The target is a VHS domain-containing protein from Euteleosteomorpha, with this sequence: SNTGKSHFLTALEYATSSSLQSEDWALNMDICDIINETEEGPRDSYKAIKKRIVGNKNFREVMLALTVSVTFTSLIHHTFSFSS

The starting minibinder has this sequence: SIREIETEALDLTEKALNESKALLNIAGQGIEETKDLSPEEVERYKAEVETLFGQVDAIREAMAQ

Computed backbone of the complex, before any changes:
């Protein structure tokens, strides 16, 4: 829904902000929870993460975005491993 | 059906791995090609990208088991 997507985009901006001193693991997990609440969240998530990386000269933001991507991928795998 | 759900889950995980790896490659090339970073920053970011590659590879290896 629009509400879920708006929360995701806001949380992604915070998690990839260059003002963060280090990775915010709890925030990254919250982002993953938001994505998992929607059917279309995973597809849109990588698209939004890519927008934070491509052409972005702030490499601190790029690295935080990469961490979100890998964390989310790990969570997807972990969810299916325990579900089966 | 449960079988369809499991198949879709594996497909999603495979796509997620491919997307993460593609993003890592893009970032790695950008780090190497930029003129905005010191040599020390380039090496630091390259090491971070390599660590993330290792994490993605570990996930793919786990899927094969």
């Amino acid at each position: 829904s629009n509400t879920g997507k708006s929360h995701f985009l806001t949380a992604l901006e915070y998690a990839t902000s260059s003002s963060l001193q280090s990775e915010d693991w709890a925030l990254n997990m919250d982002i993953c929870d938001i994505i998992n609440e929607t059917e279309e969240g995973p597809r849109d998530s990588y698209k939004a993460i890519k927008k934070r990386i491509v052409g972005n000269k702030n490499f601190r933001e790029v690295m935080l975005a990469l961490t979100v991507s890998v964390t989310f991928t790990s969570l997807i795998h972990h969810t299916f491993s325990f579900s089966s | 059906s449960i079988r369809e759900i499991e198949t879709e889950a594996l497909d999603l995980t495979e796509k997620a791995l491919n997307e993460s790896k593609a993003l890592l490659n893009i970032a790695g090339q950008g780090i190497e090609e930029t003129k905005d970073l010191s040599p020390e920053e380039v090496e630091r970011y390259k090491a971070e990208v390599e660590t993330l590659f290792g994490q993605v590879d570990a996930i793919r290896e786990a899927m094969a088991q």

The site is mostly helical. It includes the target's aromatic Y46, F59 and F80, its aliphatic I53, M63, L66 and V70, and the hydroxyl groups of its T67, S69 and T73, with E23 and V54 in loops. The binder covers it with two helices joined by a loop. All structures and binding outcomes here are computed predictions, not measurements.

Every swap is in the binder. Each mutant is made from, and compared with, the parent sequence, meaning the best design so far, which stays the same unless a mutant is said to replace it.

Do L23->Y and A62->L together favour binding or disfavour it?

Prediction: They disfavour it. In the parent, L23 of the first helix rests against the target's K50 and I53, while A62 of the second only grazes the target's H77. The mutant has no reliable modelled placement. Both swaps add bulk, so either could crowd the interface.

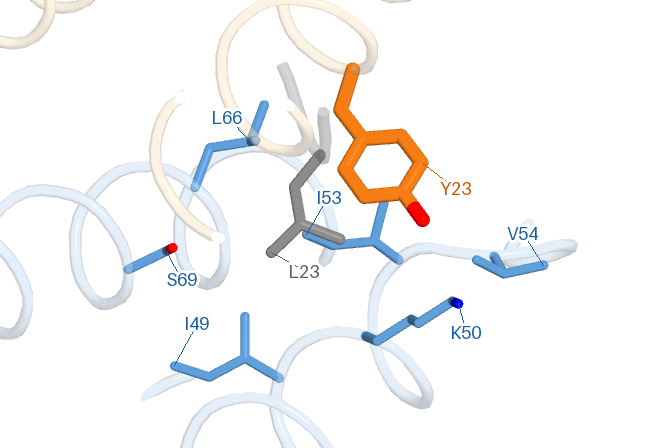
L23->Y is shown near the target's K50, I53 and L66, with the old side chain gray, the new one orange and target residues blue. Only one of the repeated predictions is pictured each time, with dashes for its possible hydrogen bonds; only those that persist from model to model count as bonds in the text.

Would Y45->K with L52->F help or hurt the interaction with the target?

Prediction: Hurt. Both lie in the second helix, Y45 against the target's F59 and M63, and L52 against its L66 and V70. No dependable complex emerges. Losing an aromatic ring at 45 or fitting one in at 52 could be responsible.

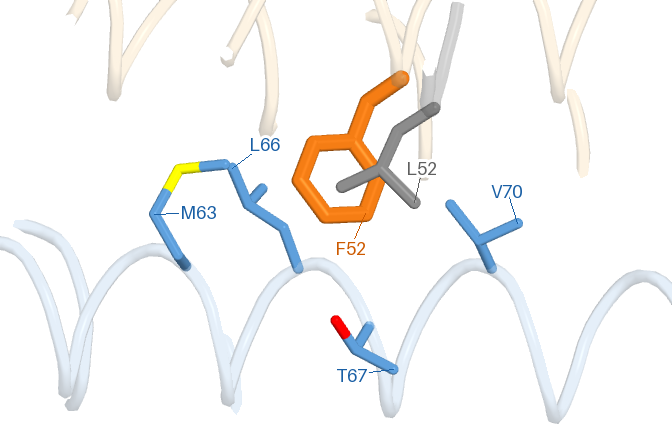
L52->F is shown with the target's M63, L66, T67 and V70.

Is it true that E19->I and L52->W would leave binding unaffected?

Prediction: No, binding would drop. The parent's E19, in the first helix, lies against the target's Y46, but the mutant's position is too uncertain to read contacts from. A ring at 52 may again be awkward, though the swap at 19 clouds that inference.

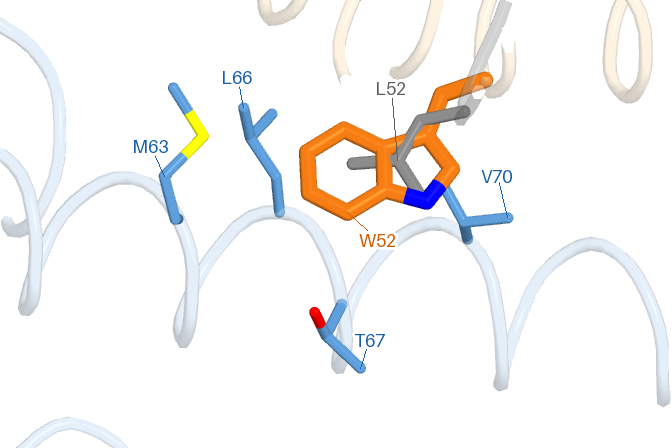
L52->W is shown beside the target's M63, L66, T67 and V70.

Does L52->K favour binding or disfavour it?

Prediction: It favours it. Leucine offered only nonpolar contact with the target's L66 and V70. Lysine still leans on L66, and adds a hydrogen bond to the target's T67 and a salt bridge to its E23. A flexible carbon chain with a charged tip seems to suit this border between greasy and polar surface. The mutant becomes the parent sequence.

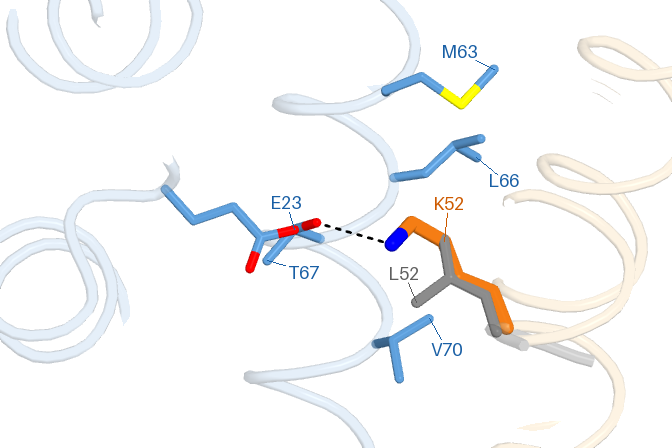
L52->K is shown with the target's E23, L66, T67 and V70.

Would E48->R with K52->L help or hurt the interaction?

Prediction: Hurt, and badly. In the second helix, R48 keeps glutamate's contact with the target's M63 and adds a hydrogen bond to its T67. L52 returns to the target's L66 and V70, giving up lysine's polar links. Reaching T67 from 48 apparently cannot make up for that, though arginine may carry its own cost.

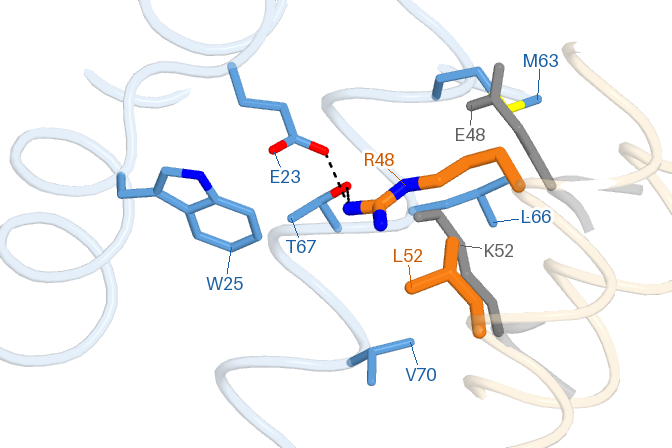
K52->L and E48->R are shown near the target's E23, M63, T67 and V70.

Is it true that L17->Q and E19->Q would leave binding unaffected?

Prediction: No, binding would rise. These first-helix positions keep their partners, the target's T73 for 17 and Y46 for 19. The binder's L23 gains contact with Y46, while its K52 loses the salt bridge. The contacts do not clearly explain the gain, and neither swap can take the credit alone. Both pass into the new parent sequence.

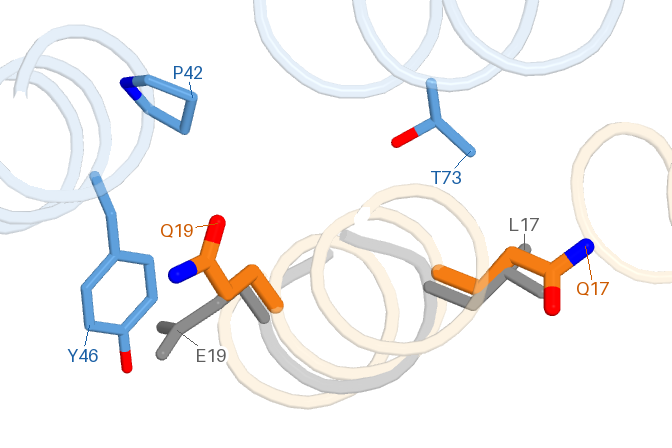
E19->Q and L17->Q are shown with the target's P42, Y46 and T73.

Does S20->D favour binding or disfavour it?

Prediction: Neither, it seems. From the first helix, S20 hydrogen-bonds to the target's S69 and T73. Aspartate also bonds to both and touches the target's V70, but loses serine's bond to the S69 backbone. Either short polar side chain appears to suit these hydroxyls. The parent keeps serine.

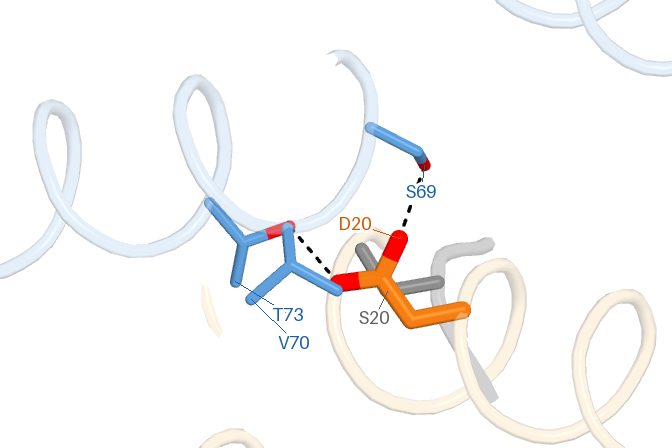
S20->D is shown with the target's S69, V70 and T73.

Would A9->G help or hurt the interaction?

Prediction: Neither, really. A9, early in the first helix, sets its methyl group against the target's F80, and glycine hardly reaches that ring. This small contact probably contributes little.

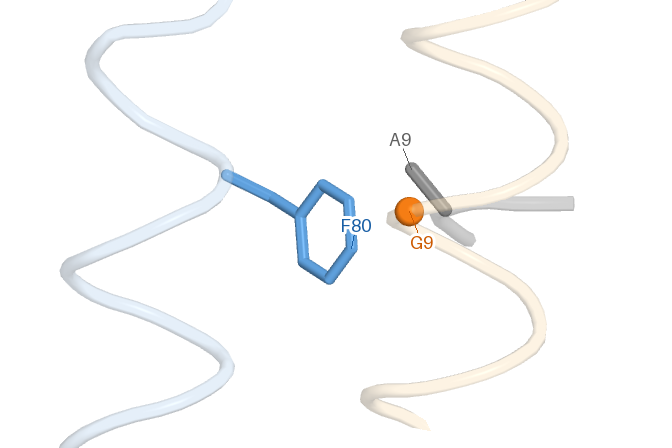
A9->G is shown beside the target's F80.

Is it true that Q19->E and K52->L would leave binding unaffected?

Prediction: No, binding would drop sharply. E19 stays on the target's Y46 and gains a salt bridge to its R43, while L52 trades the hydrogen bond to the target's T67 for contact with its V70. Each swap undoes part of an earlier gain, and the new salt bridge does not rescue the pair.

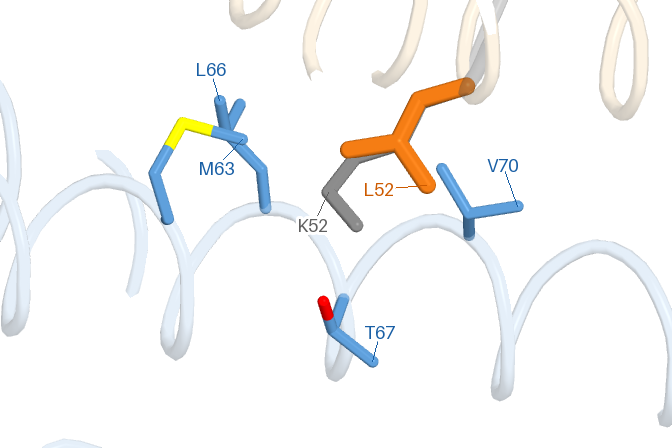
K52->L is shown with the target's M63, L66, T67 and V70.

Do L12->F, S20->R, I31->L and K52->L favour binding or disfavour it?

Prediction: They strongly disfavour it. The binder sits differently. Position 12, in the first helix, leaves the target's F80 for the patch around its Y46, I49, K50 and I53, which the binder's L23 had occupied. R20 and L31 find no lasting partners, forfeiting serine's hydrogen bonds and isoleucine's contact with the target's F59, and L52 lacks the bond to T67. No single swap can be blamed.

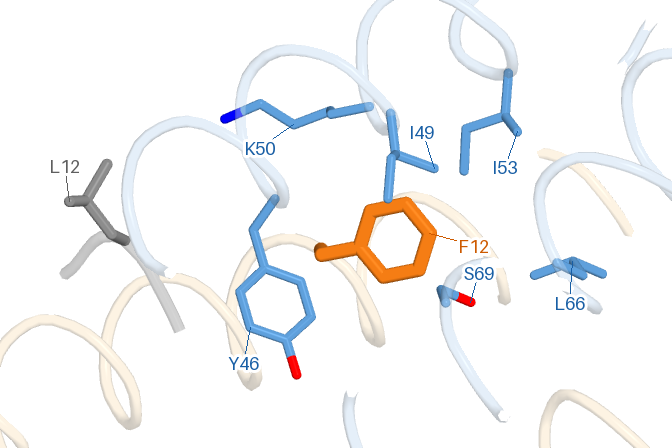
L12->F is shown near the target's Y46, I49, K50 and I53, with the old binder laid onto the new pose.

Would S20->H with L23->I help or hurt the interaction?

Prediction: Hurt, severely. No trustworthy arrangement is found. Histidine may be too large for serine's place by the target's S69 and T73, or isoleucine, which branches nearer the backbone, may fit leucine's patch poorly.

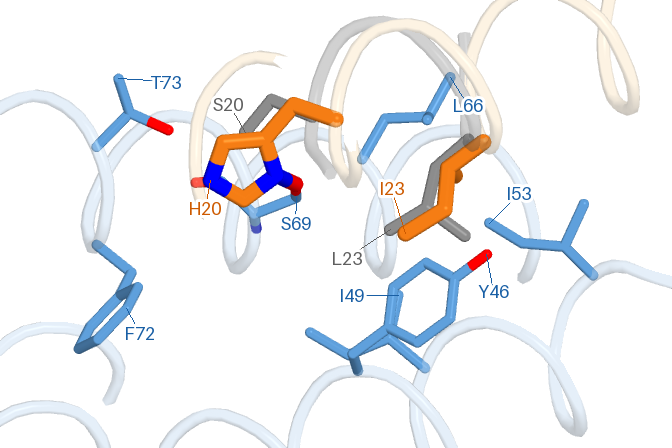
L23->I and S20->H are shown with the target's Y46, I53, S69 and T73.

Is it true that I2->V would leave binding unaffected?

Prediction: Yes, essentially unaffected. At the start of the first helix, neither side chain stays in touch with the target, so trimming a carbon plausibly matters little. The parent keeps isoleucine.

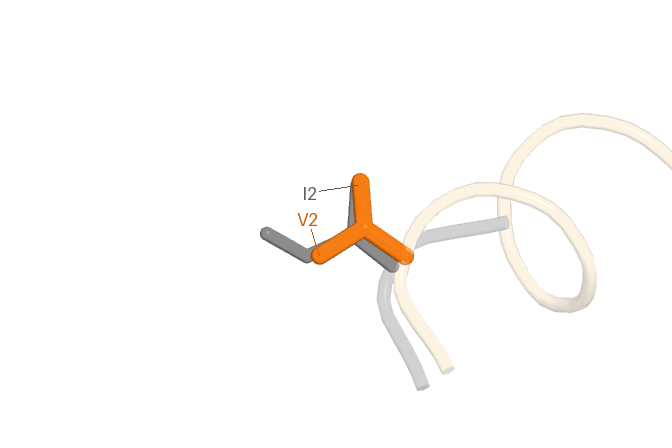
I2->V is shown with no target residue close enough to draw.

Does L23->A favour binding or disfavour it?

Prediction: It disfavours it heavily. Leucine nestles among the target's Y46, I49, K50 and I53, whereas alanine merely brushes Y46, I53 and L66. As a lone swap, this is direct evidence that 23 matters, probably because it fills a largely hydrophobic hollow.

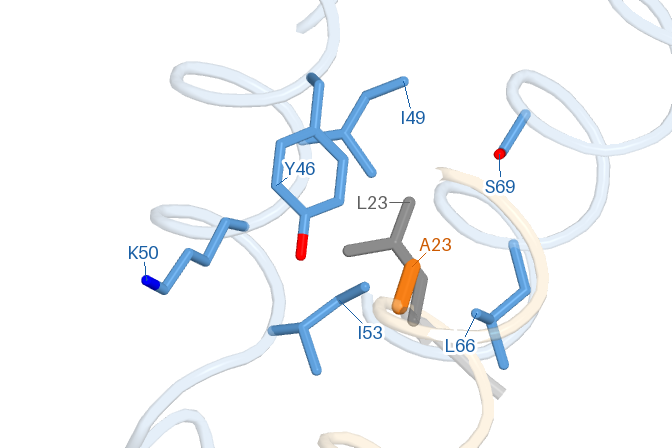
L23->A is shown among the target's Y46, I49, K50 and I53.

Would Y45->K with K52->R help or hurt the interaction?

Prediction: Hurt. K45 still touches the target's F59 but no longer its M63, and the binder's loop residues T34 and L37 come off F59. R52 forms a salt bridge with the target's E23 and meets its M63 and V70, yet loses L66 and the bond to T67. Either loss could matter, and keeping a positive charge at 52 is not enough here.

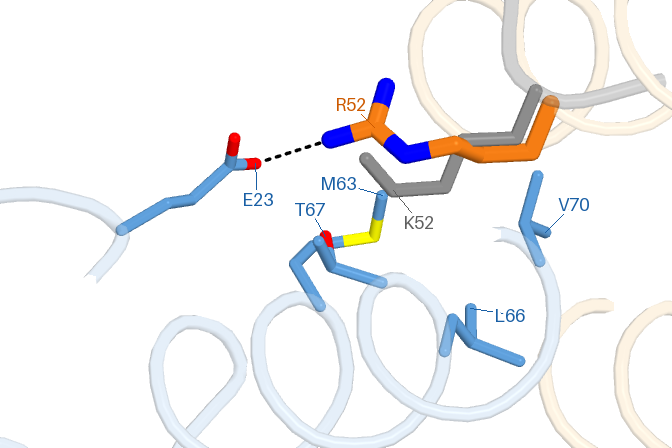
K52->R is shown with the target's E23, M63, T67 and V70.

Is it true that L23->E would leave binding unaffected?

Prediction: No, binding would fall steeply. Leucine's contacts around the target's I49 and I53 give way to no credible complex. Burying a carboxylate there is probably costly, even with the target's K50 nearby.

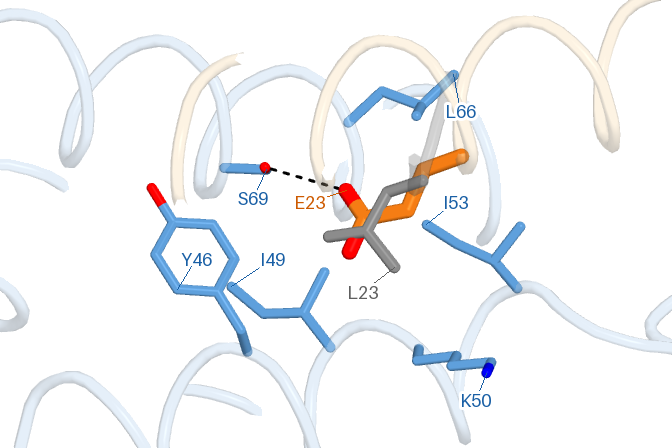
L23->E is shown among the target's Y46, I49, K50 and I53.

Do L12->F, G30->E, I31->N and Y45->L favour binding or disfavour it?

Prediction: They disfavour it by a wide margin. The binder shifts, with F12 again on the patch around the target's I49 and I53. Late in the first helix, E30 has no stable partner, and N31 leaves the target's F59 to skim its K57. L45 retains F59 but loses M63. Phenylalanine may be competing for leucine's patch, although it is never tried alone.

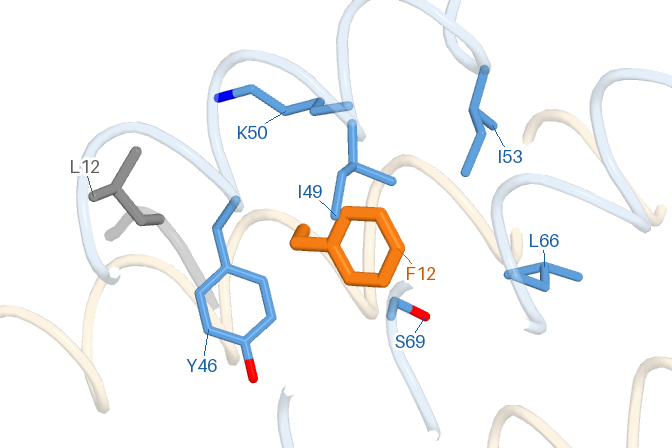
L12->F is shown by the target's Y46, I49, I53 and S69, with the old binder superposed on the new pose.

Would Q19->W with S20->Q help or hurt the interaction?

Prediction: Hurt, greatly. The parent's contacts with the target's Y46, S69 and T73 cannot be followed into the mutant, whose placement is unreliable. Glutamine can hydrogen-bond but may be too long for 20, and tryptophan could also crowd Y46.

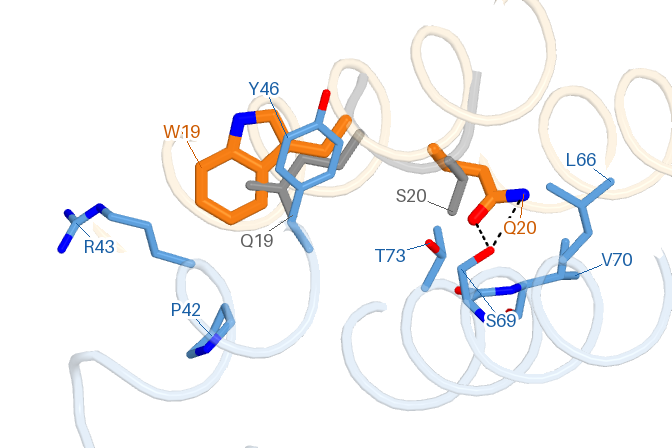
S20->Q and Q19->W are shown with the target's Y46, S69 and T73.

Is it true that L12->Y, Q19->W, A22->Q and L23->R would leave binding unaffected?

Prediction: No, binding would drop a long way. All enlarge first-helix side chains, including A22, which had only grazed the target's Y46, and no convincing complex results. Arginine in leucine's hydrophobic hollow is a likely contributor, though the swaps cannot be separated.

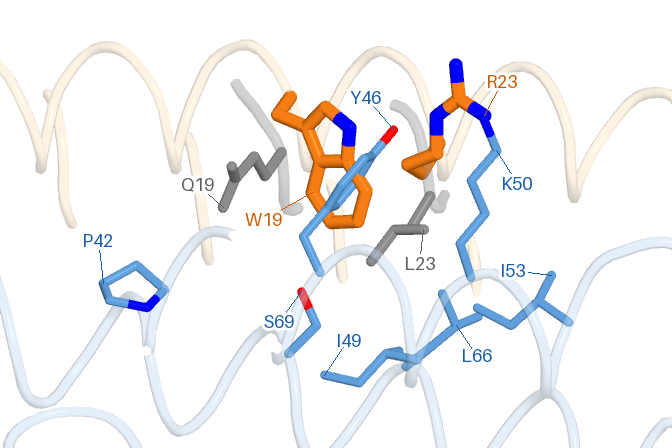
L23->R and Q19->W are shown near the target's Y46, K50 and I53, with the mutant laid onto the earlier design's pose.

Do L12->R, S20->D, T34->S and E48->Q favour binding or disfavour it?

Prediction: They favour it. R12 leaves the target's F80 and only brushes its I76. D20 hydrogen-bonds to the target's S69 and T73 and touches its V70, while S34 and Q48 keep their predecessors' contacts with its F59 and M63. S20->D alone was neutral, so the gain presumably involves the other swaps, but the contacts do not show how. This mutant replaces the parent sequence.

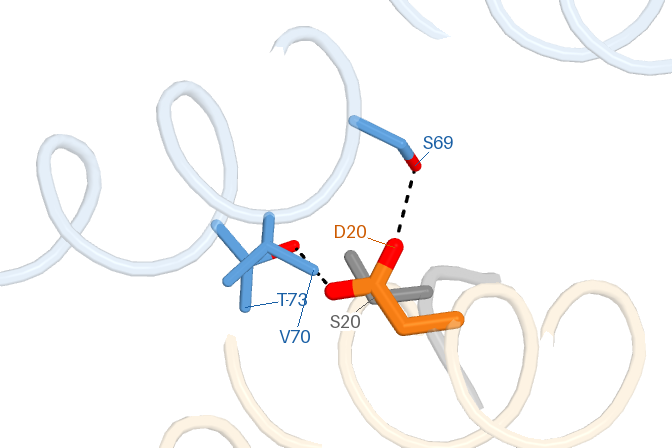
S20->D is shown beside the target's S69, V70 and T73.

The best design overall carries L12->R, L17->Q, E19->Q, S20->D, T34->S, E48->Q and L52->K. It is predicted to bind far better than the start, with a confidently modelled interface, and its sequence is: SIREIETEALDRTEKAQNQDKALLNIAGQGIEESKDLSPEEVERYKAQVETKFGQVDAIREAMAQ

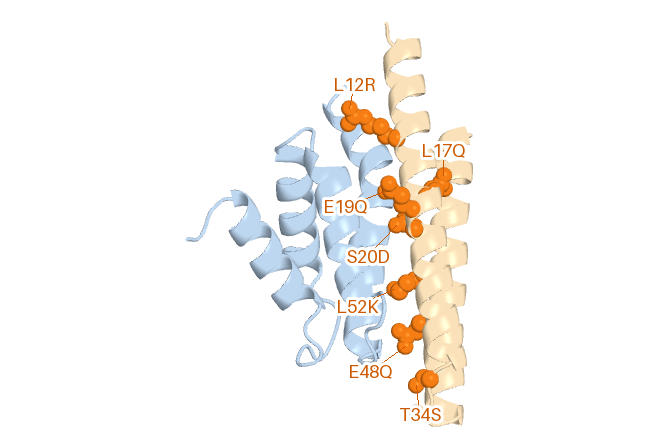
The whole final complex has the target in pale blue, the binder in pale orange and side chains that differ from the start as orange spheres.

For this target, the predictions favour leucine at binder position 23, against the target's Y46, K50 and I53, and lysine at 52, lying along its L66 with the tip reaching T67 and sometimes E23. At 20 they favour a short hydrogen-bonding side chain, serine or aspartate, facing the target's S69 and T73. The binder's I31, L37 and Y45 cover the target's F59, with Y45 also on M63, and appear worth keeping hydrophobic, though none is tested alone. Glutamines at 17, 19 and 48 and arginine at 12 are favoured only as parts of combinations, while 2 and 9 tolerate a small trim.

The predictions argue most clearly against alanine or glutamate at 23 and a return to leucine at 52. With less certainty, since other swaps came along, they also discourage other replacements at 23, long or bulky side chains at 20, aromatic rings at 12, 19 or 52, and giving up the tyrosine at 45.